# Shaping an antibody against a RelE/ParE family toxin

The binder covers a mostly helical surface of a RelE/ParE family toxin from a type II toxin-antitoxin system of Acidobacteriota. Acidic side chains run along this surface beside a tryptophan and a histidine, and neighbouring loops and strands complete the site.

Target sequence: MHELPLTADDHSVHSRGADTELAEAREWYAHQREDLDLEFMQSIDDAFSRIVANPHQYPNVYRSLRRCVVHRFPFAIFYELAVDEVKVIAVFHSRRDPERWKSRG

Starting antibody Fv: VH: QVQLVQSGAEVKKPGASVKVSCKVSGYNFLFSSIHWVRQAPGKGLEWMGGFYSGFGDAIYAQKFQGRVTMTEDTSTDTAYMELSSLRSEDTAVYYCATPNSPRISDFSFAPWGQGTLVTVSS VL: QSVVTQPPSVSAAPGQKVTISCSGSSSNIGRYSVSWYQQLPGTAPKLLIYDNNKRPSGIPDRFSGSKSGTSATLGITGLQTGDEADYYCGTYDRSLGIGVFGGGTKLTVL

Here is the predicted structure of the unmutated complex.
């Protein structure tokens, strides 16, 4: 298993819940097929890059939370904006109960 | 700090089933994965499988596929492992454990539950 | 038989040092991080080392870990009688698609 990729991202922080969800998903995909966990993390990193490049491009979906869809995988990144940073609140499987991420908003 | 507290010891006959519980307590309000590891008397540690809360599903070691079911109840923060068609060689201490680090996805576990002795005797 | 092997026993005197090996292959130790556990008699395993060489909070620095190629090593210096326990390495195996533990090493402090 690999460490979470470090994006060079002085403007983002991850909640403890989001880090846990990333680690769990990486472990899950590593069990499914060789290197699928790496493909997952590349898609996550690409999604983080889209958020950092234009944090306002995704509309609010619940209170202050915004949602960026992860390509190729059934995941979304939930985040909110502070004055000078992106706060990643959750990284969540699209078909799981939405109350799991709304409770963090 | 996170704590894992398991159900008490069980004595079963061959062919029966056992369901061991593992209650998670502490300030961690989200399940990560919960893993089950057993240890027969005088033997080493054997990984049985893990339940992945974000996927609502488990991965089982092939040896146990078809006999083991791992579940969770998020309303009570409790994980369960049920092993069916018990044999004498299933006599062991059964542990639950959580991944050590939310940032490093590796095969490392802390904390562990205290263990549940399951004795299968005819 | 585990795909990752450890010597069945080692011994040393108090104050001395000992190493415990964990031997695998490119499908496990050669590819993935190694963890180490101490199991005192009648207790659950306790994590000593994770990610090859990192210590959790509360583990003294006389416990160390290293990895080279397809082998890993747990080192214990300044042996104490309370170190008498079973020690396990753990890792992931890509070919089996599962986590694996070594067979365990009994440390006797004489």
């Amino acid at each position: 298993m690999h460490e979470l990729p470090l994006t060079a991202d002085d403007h983002s922080v991850h909640s403890r819940g989001a880090d846990t969800e990333l680690a769990e998903a990486r472990e899950w995909y590593a069990h499914q097929r060789e290197d699928l966990d790496l493909e997952f993390m590349q898609s996550i990193d690409d999604a983080f890059s889209r958020i950092v490049a234009n944090p306002h491009q995704y509309p609010n979906v619940y209170r202050s939370l915004r949602r960026c869809v992860v390509h190729r995988f059934p995941f979304a990144i939930f985040y909110e904006l502070a004055v000078d940073e992106v706060k990643v609140i959750a990284v969540f499987h699209s078909r799981r109960d939405p109350e799991r991420w709304k409770s963090r908003g | 700090q996170v704590q894992l507290v398991q159900s008490g010891a069980e004595v079963k006959k061959p062919g029966a089933s056992v369901k061991v519980s593992c209650k998670v307590s502490g300030y961690n309000f989200l399940f990560s994965s919960i893993h089950w590891v057993r240890q027969a008397p005088g033997k080493g540690l054997e990984w049985m499988g893990g339940f992945y809360s974000g996927f609502g599903d488990a991965i089982y070691a092939q040896k146990f596929q078809g006999r083991v079911t791992m579940t969770e109840d998020t309303s009570t923060d409790t994980a369960y492992m049920e092993l069916s068609s018990l044999r004498s060689e299933d006599t062991a201490v059964y542990y639950c454990a959580t991944p050590n680090s939310p940032r490093i996805s590796d095969f490392s576990f802390a904390p562990w539950g205290q263990g549940t002795l399951v004795t299968v005797s005819s | 038989q585990s795909v990752v092997t450890q010597p069945p026993s080692v011994s040393a005197a108090p104050g001395q040092k000992v190493t415990i090996s964990c031997s695998g292959s490119s499908s496990n130790i050669g590819r993935y991080s190694v963890s180490w556990y101490q199991q005192l008699p009648g207790t659950a395993p306790k994590l000593l080392i994770y990610d090859n060489n990192k210590r959790p909070s509360g583990i003294p620095d006389r416990f160390s870990g290293s990895k080279s190629g397809t082998s890993a090593t747990l080192g214990i210096t300044g042996l104490q009688t309370g170190d008498e326990a079973d020690y396990y390495c753990g890792t992931y195996d890509r070919s089996l698609g599962i986590g694996v533990f070594g067979g365990g090493t009994k440390l006797t402090v004489l």

The prefixes H: and L: mark the binder's heavy and light chains, and unprefixed residues belong to the target. Numbering is sequential along each chain and follows no antibody scheme. Every structure here is modelled, and every binding outcome is a prediction drawn from such models rather than a measurement. Each design is built on and compared with the template, the best design so far.

## 1. H:A58V/H:P102L

H:Ala58 grazes Trp28, while H:Pro102, in the third heavy-chain binding loop (CDR-H3), rests against Thr20. The H:A58V/H:P102L variant shows far poorer predicted binding. No reliable pose emerges, so its contacts are unknown. Losing the proline may loosen the loop, but either replacement could be responsible.

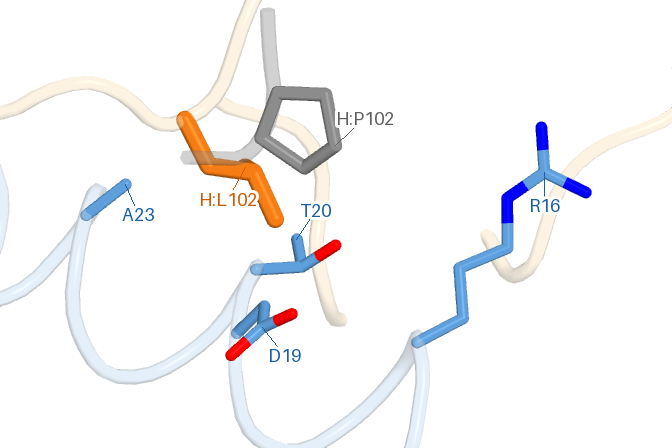
H:P102L overlaid on the template's pose, with the old side chain gray, the new one orange, and target residues Arg16, Asp19, Thr20 and Ala23 blue. Here and below, any dashes link polar atoms that lie close in one sampled model; the discussion ignores those that don't recur across predictions.

## 2. H:G56Y/L:R31H/L:K54R

H:Gly56 in CDR-H2 lightly touches Arg96, L:Arg31 forms a salt bridge with Asp35, and L:Lys54 has no lasting target contact. With these replacements, predicted affinity falls sharply. The binder cannot be placed with confidence. Tyrosine may crowd the loop, and a mostly neutral histidine would be a weak partner for Asp35.

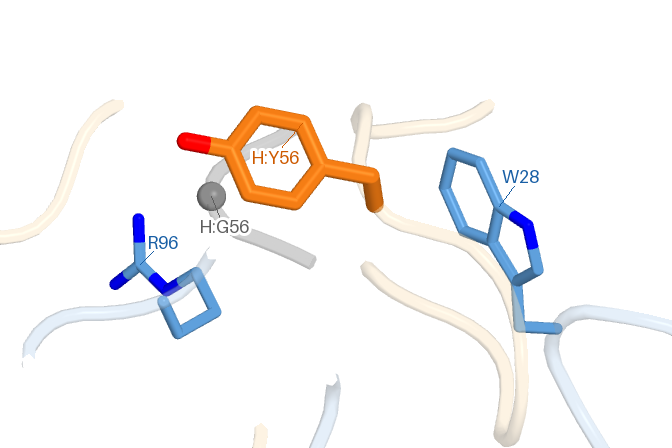
H:G56Y overlaid on the template's pose, near Trp28 and Arg96.

## 3. L:G97L

L:Gly97 in CDR-L3 hydrogen-bonds to His31 through its backbone. The takeaway for L:G97L is that predicted binding improves, and this design becomes the template.

Leucine keeps the backbone bond and adds packing against His31 and Arg33. H:Trp47 and H:Tyr52 also settle against His31, and H:Ser105 against Arg26, while L:Tyr32 loses its packing with Met1 and L:Tyr92 with His31. The likely benefit is that leucine covers surface that glycine leaves open.

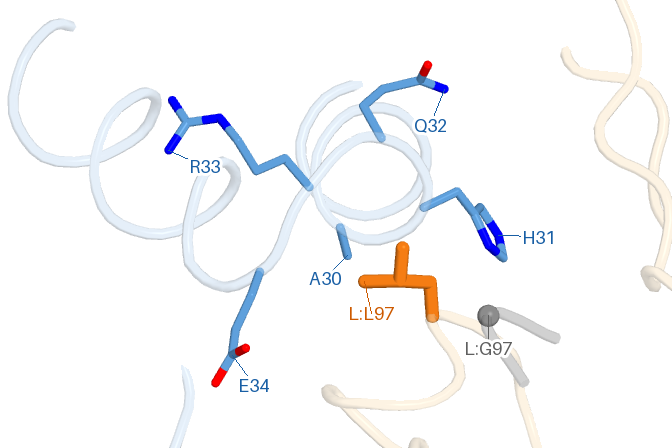
L:G97L beside the target stretch from Ala30 to Glu34.

## 4. H:G56L/H:I59L

H:Gly56 brushes Arg96, and H:Ile59 lies against Trp28 and His31. This variant shows much poorer computed binding and has no dependable pose. Glycine permits backbone angles that leucine disfavors, which may matter here. Alternatively, moving the side-chain branch at H:59 may spoil the fit against the two rings.

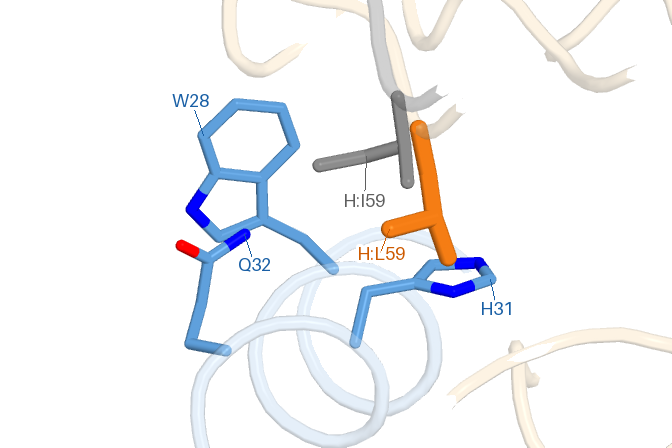
H:I59L overlaid on the template's pose, with Trp28, His31 and Gln32.

## 5. H:R103V/H:F107R/L:I98V

In CDR-H3, H:Arg103 forms a salt bridge with Asp19, and H:Phe107 contacts Glu27 and His31. L:Ile98 just reaches His31. With the three replacements, modelled affinity falls.

H:Val103 only grazes Ala23, H:Arg107 pairs with Glu27, and L:Val98 stays marginal. H:Tyr52 and H:Ser105 also lose some packing. The new salt bridge apparently cannot repay the loss of the old one and the looser fit.

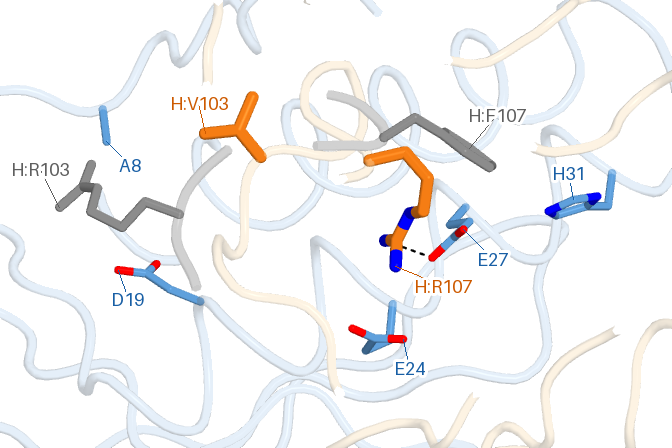
H:F107R and H:R103V with Asp19, Glu24, Glu27 and His31.

## 6. H:G54N

H:Gly54 in CDR-H2 makes a backbone hydrogen bond to Glu24. For H:G54N, predicted binding holds steady, so the template is unchanged.

Asparagine retains that bond and adds packing and hydrogen bonds with Glu24 and Arg96. Polar groups must shed water to pair up, and that cost may cancel the gain.

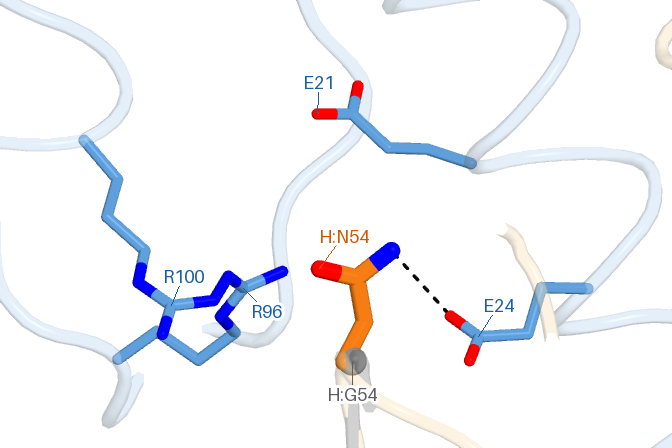
H:G54N among Glu21, Glu24, Arg96 and Arg100.

## 7. H:Y52F

H:Tyr52 lies across Glu24, Glu27, Trp28 and His31, and hydrogen-bonds to His31. The H:Y52F variant shows essentially unchanged predicted binding and is not carried forward.

Phenylalanine loses the His31 contacts but keeps the rest. Glu27 exchanges its hydrogen bond with H:Ser105 for bonds with H:Ser33 and H:His35. The ring seems to do the main work, leaving the hydroxyl dispensable.

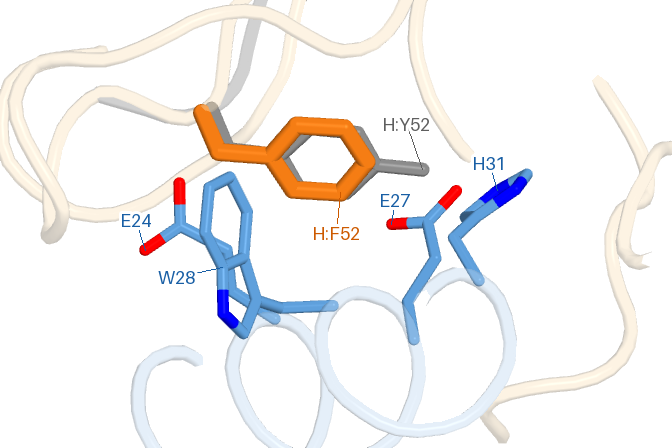
H:Y52F against Glu24, Glu27, Trp28 and His31.

## 8. L:L97R/L:I98L

L:Leu97 leans on His31 and Arg33, while L:Ile98 skims His31. With L:L97R/L:I98L, the expected affinity for the target drops.

Arginine preserves leucine's contacts and adds a hydrogen bond to the Gln32 backbone. L:Leu98 remains peripheral, and L:Arg31 loses touch with Leu38. The contacts alone do not explain the decline, though a positive charge beside Arg33 may be costly.

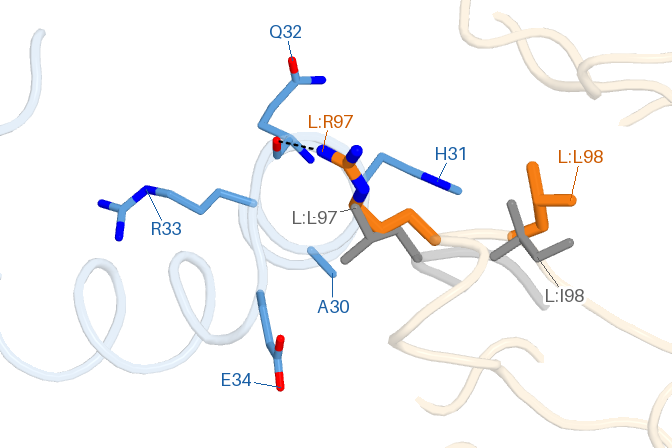
L:L97R/L:I98L beside the target stretch from Ala30 to Glu34.

## 9. H:F55W/H:G56F

H:Phe55 nestles among Ala25, Trp28, Tyr29, Phe75 and His93, and H:Gly56 grazes Arg96. Here predicted binding deteriorates severely, leaving no trustworthy pose. Tryptophan may be too large for this aromatic pocket. However, this is also the third sharp loss involving H:Gly56, always alongside other replacements.

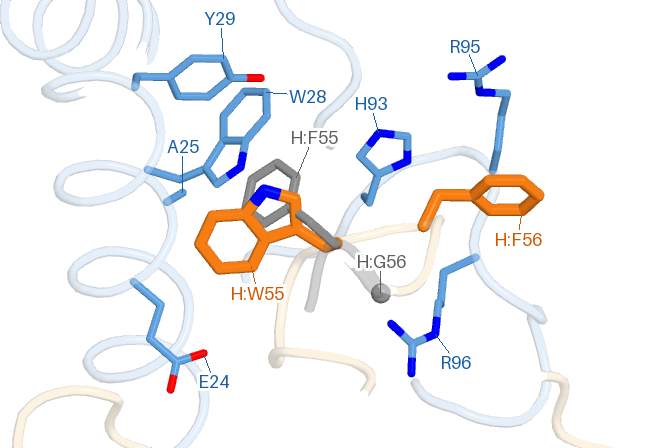
H:F55W/H:G56F with Ala25, Trp28, Tyr29, His93 and Arg96.

## 10. H:Y52E/H:D106N

H:Tyr52 covers the helix from Glu24 to His31, whereas H:Asp106 hardly reaches Glu3. The variant shows far poorer modelled binding, and its placement is uncertain. Glutamate is the likelier cause, since it removes a ring and would put negative charge near Glu24 and Glu27.

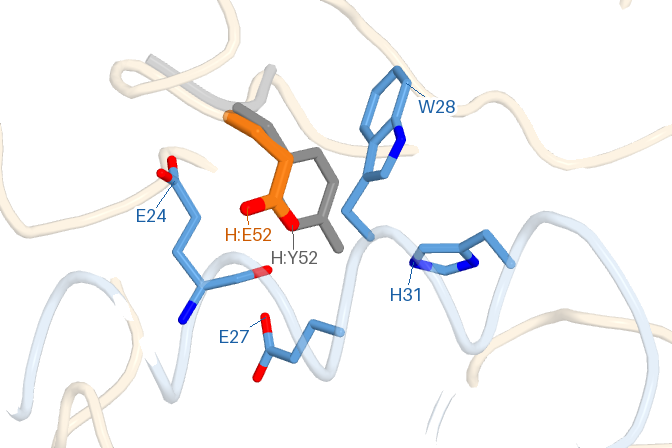
H:Y52E overlaid on the template's pose, with Glu24, Glu27, Trp28 and His31.

## 11. H:G54Q/H:R103L/L:L97I

H:Gly54 bonds to Glu24, H:Arg103 pairs with Asp19, and L:Leu97 contacts His31 and Arg33. With all three replaced, predicted affinity falls steeply, and no convincing pose remains. Leucine cannot form the salt bridge, and glutamine or isoleucine may fit badly, but their effects cannot be separated.

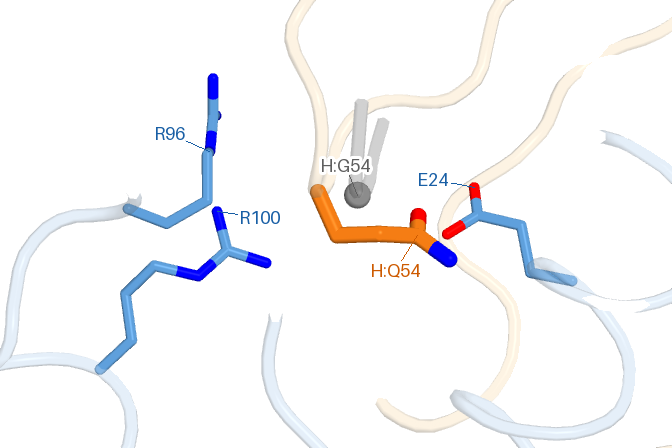
H:G54Q overlaid on the template's pose, near Glu24, Arg96 and Arg100.

## 12. H:S53P/L:Y92W

The backbone of H:Ser53 bonds to Glu24. L:Tyr92 rests on Ala30 and hydrogen-bonds to the backbones of Ala30 and His31. The takeaway is that computed binding deteriorates greatly, with no reliable pose. Either replacement could break hydrogen bonds, because proline lacks a backbone NH and tryptophan lacks tyrosine's hydroxyl.

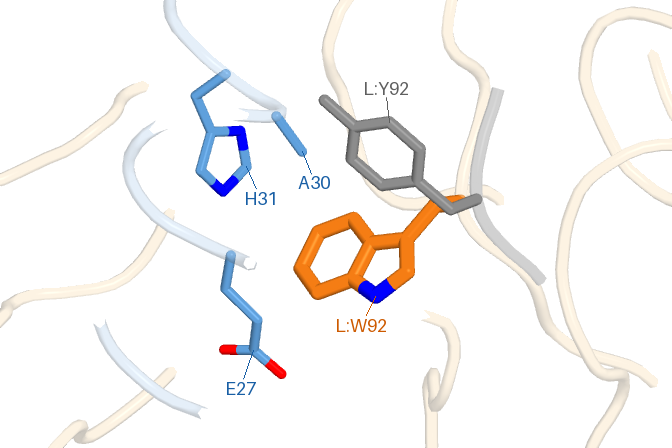
L:Y92W overlaid on the template's pose, with Glu27, Ala30 and His31.

## 13. H:G54E

H:Gly54, whose backbone bonds to Glu24, now becomes glutamate. The H:G54E variant shows much poorer predicted binding. There is no dependable pose to inspect, but this single replacement accounts for the loss. Repulsion from Glu24 is a plausible reason, since neutral asparagine is tolerated here.

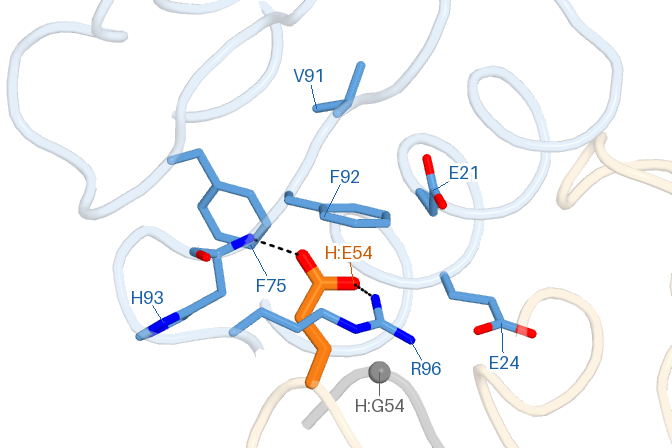
H:G54E with Glu21, Glu24, Phe75, His93 and Arg96.

## 14. H:Y52F/H:S53H/H:G54N

H:Tyr52 spans Glu24, Glu27, Trp28 and His31, while H:Ser53 and H:Gly54 hold Glu24 through their backbones. With these replacements, predicted affinity rises, and all three enter the template.

H:Phe52 keeps the ring's packing, and H:His53 keeps the backbone bond. H:Asn54 bonds to Glu24 and Arg96 through its backbone and to Glu24 and Arg100 through its side chain. Glu27 switches from H:Ser105 to H:Ser33. Since H:Y52F and H:G54N each change little alone, the gain may come from histidine or from the combination.

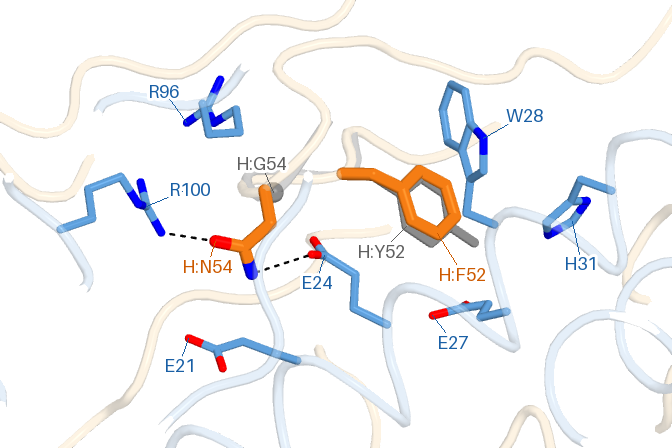
H:Y52F and H:G54N with Glu24, Glu27, Trp28, His31, Arg96 and Arg100.

## 15. H:F107S/L:R94N/L:G99V

In this template H:Phe107 only brushes Glu27 and His31. L:Arg94 forms salt bridges with Glu34 and Asp35, and L:Gly99 grazes His31. For this design, modelled binding deteriorates.

H:Ser107 makes no persistent contact, L:Val99 stays marginal, and H:Phe52 loses its packing with His31. L:Asn94 touches Glu34 and hydrogen-bonds to Asp35. Weaker attraction to this acidic loop probably contributes, as may the missing ring at H:107.

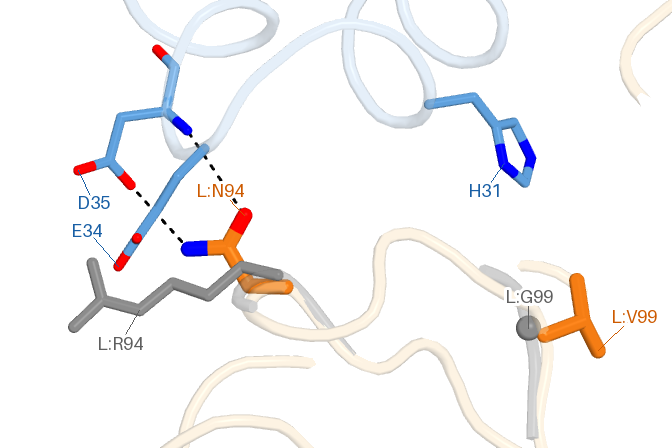
L:R94N and L:G99V with His31, Glu34 and Asp35.

## 16. H:L30I/H:D57E

H:Leu30 in CDR-H1 touches Arg16, and H:Asp57 in CDR-H2 lies against Trp28. The H:L30I/H:D57E variant shows better predicted binding and becomes the template.

Isoleucine reaches Thr20 as well as Arg16, while glutamate stays on Trp28. Both replacements preserve chemistry while adjusting shape, so a closer fit is likely, although neither is tested alone.

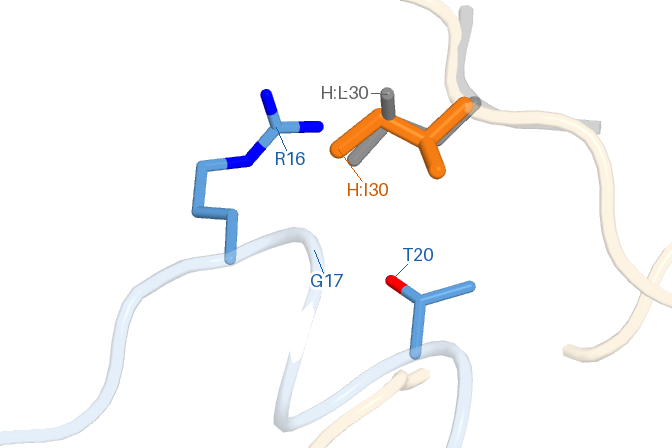
H:L30I beside Arg16, Gly17 and Thr20.

## 17. H:N54D

H:Asn54 hydrogen-bonds to Glu24, Arg96 and Arg100. With H:N54D, computed affinity falls sharply.

The binder adopts a different pose, in which aspartate contacts His93 and forms a salt bridge with Arg96. Aspartate matches asparagine in size, but its side chain is negative and cannot donate a hydrogen bond. As with H:G54E, conflict with Glu24 is the likely explanation.

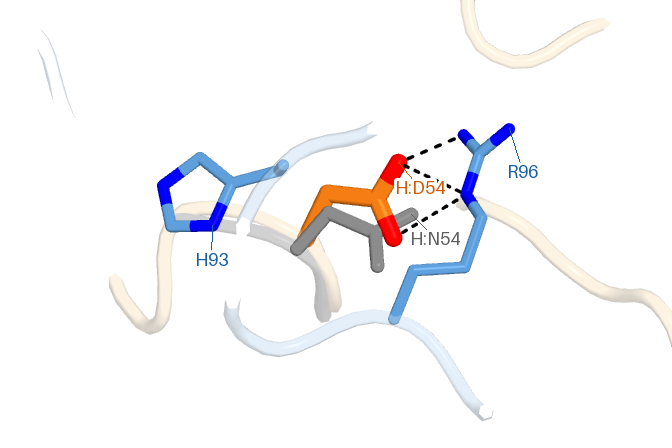
H:N54D near His93 and Arg96, with the template overlaid on the variant's pose.

## 18. H:F55S

H:Phe55 sits among Glu24, Ala25, Trp28 and Phe75. The takeaway for H:F55S is that predicted binding deteriorates drastically. No credible pose remains, probably because small, polar serine cannot fill the largely hydrophobic pocket.

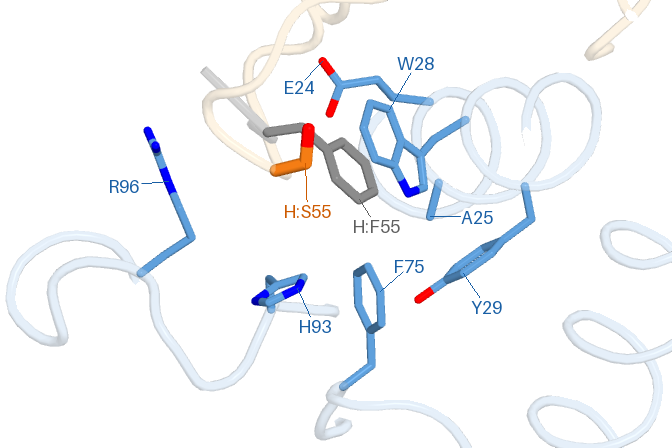
H:F55S with Glu24, Ala25, Trp28, Tyr29, Phe75 and His93.

## The resulting design

The best design overall is design 16, which carries H:L30I/H:Y52F/H:S53H/H:G54N/H:D57E/L:G97L. It is predicted to bind far better than the starting antibody, and its interface is modelled with confidence.

Final sequence: VH: QVQLVQSGAEVKKPGASVKVSCKVSGYNFIFSSIHWVRQAPGKGLEWMGGFFHNFGEAIYAQKFQGRVTMTEDTSTDTAYMELSSLRSEDTAVYYCATPNSPRISDFSFAPWGQGTLVTVSS VL: QSVVTQPPSVSAAPGQKVTISCSGSSSNIGRYSVSWYQQLPGTAPKLLIYDNNKRPSGIPDRFSGSKSGTSATLGITGLQTGDEADYYCGTYDRSLLIGVFGGGTKLTVL

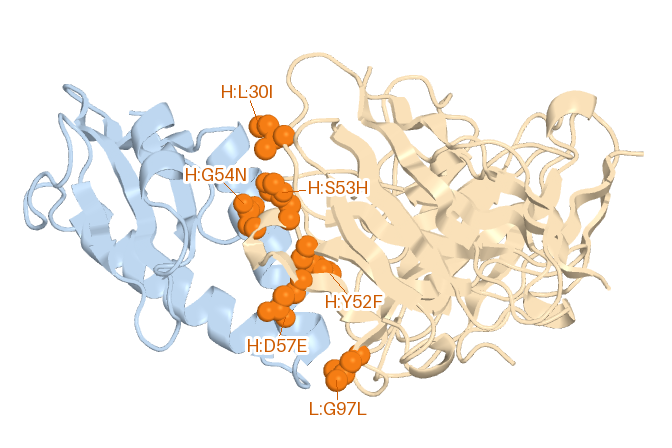
The whole final complex, with the target pale blue, the binder pale orange, and side chains that differ from the start as orange spheres.

## What this target wants from a binder

At the centre, the predictions favor an aromatic CDR-H2 against the helix from Glu24 to His31, with phenylalanine at H:55 and phenylalanine or tyrosine at H:52. Between them, the backbones of H:53 and H:54 hold Glu24. Glycine or asparagine suits H:54, and the best combination tried is H:Phe52, H:His53 and H:Asn54.

Around this core, they favor leucine at L:97 against His31 and Arg33, the only gain traced to a single replacement. H:Ile30 and H:Glu57 are favored as a pair. At the edges, the best design keeps H:Arg103 facing Asp19, L:Arg94 facing Glu34 and Asp35, and L:Arg31 facing Asp35. It also keeps H:Gly56, H:Ile59, H:Pro102, H:Phe107 and L:Tyr92. The case for these residues and the arginines is less certain, because each is replaced only together with others.

The predictions argue most directly against an acidic side chain at H:54 or a small polar one at H:55. More tentatively, they disfavor bulk at H:56, negative charge at H:52, proline at H:53 and positive charge at L:97.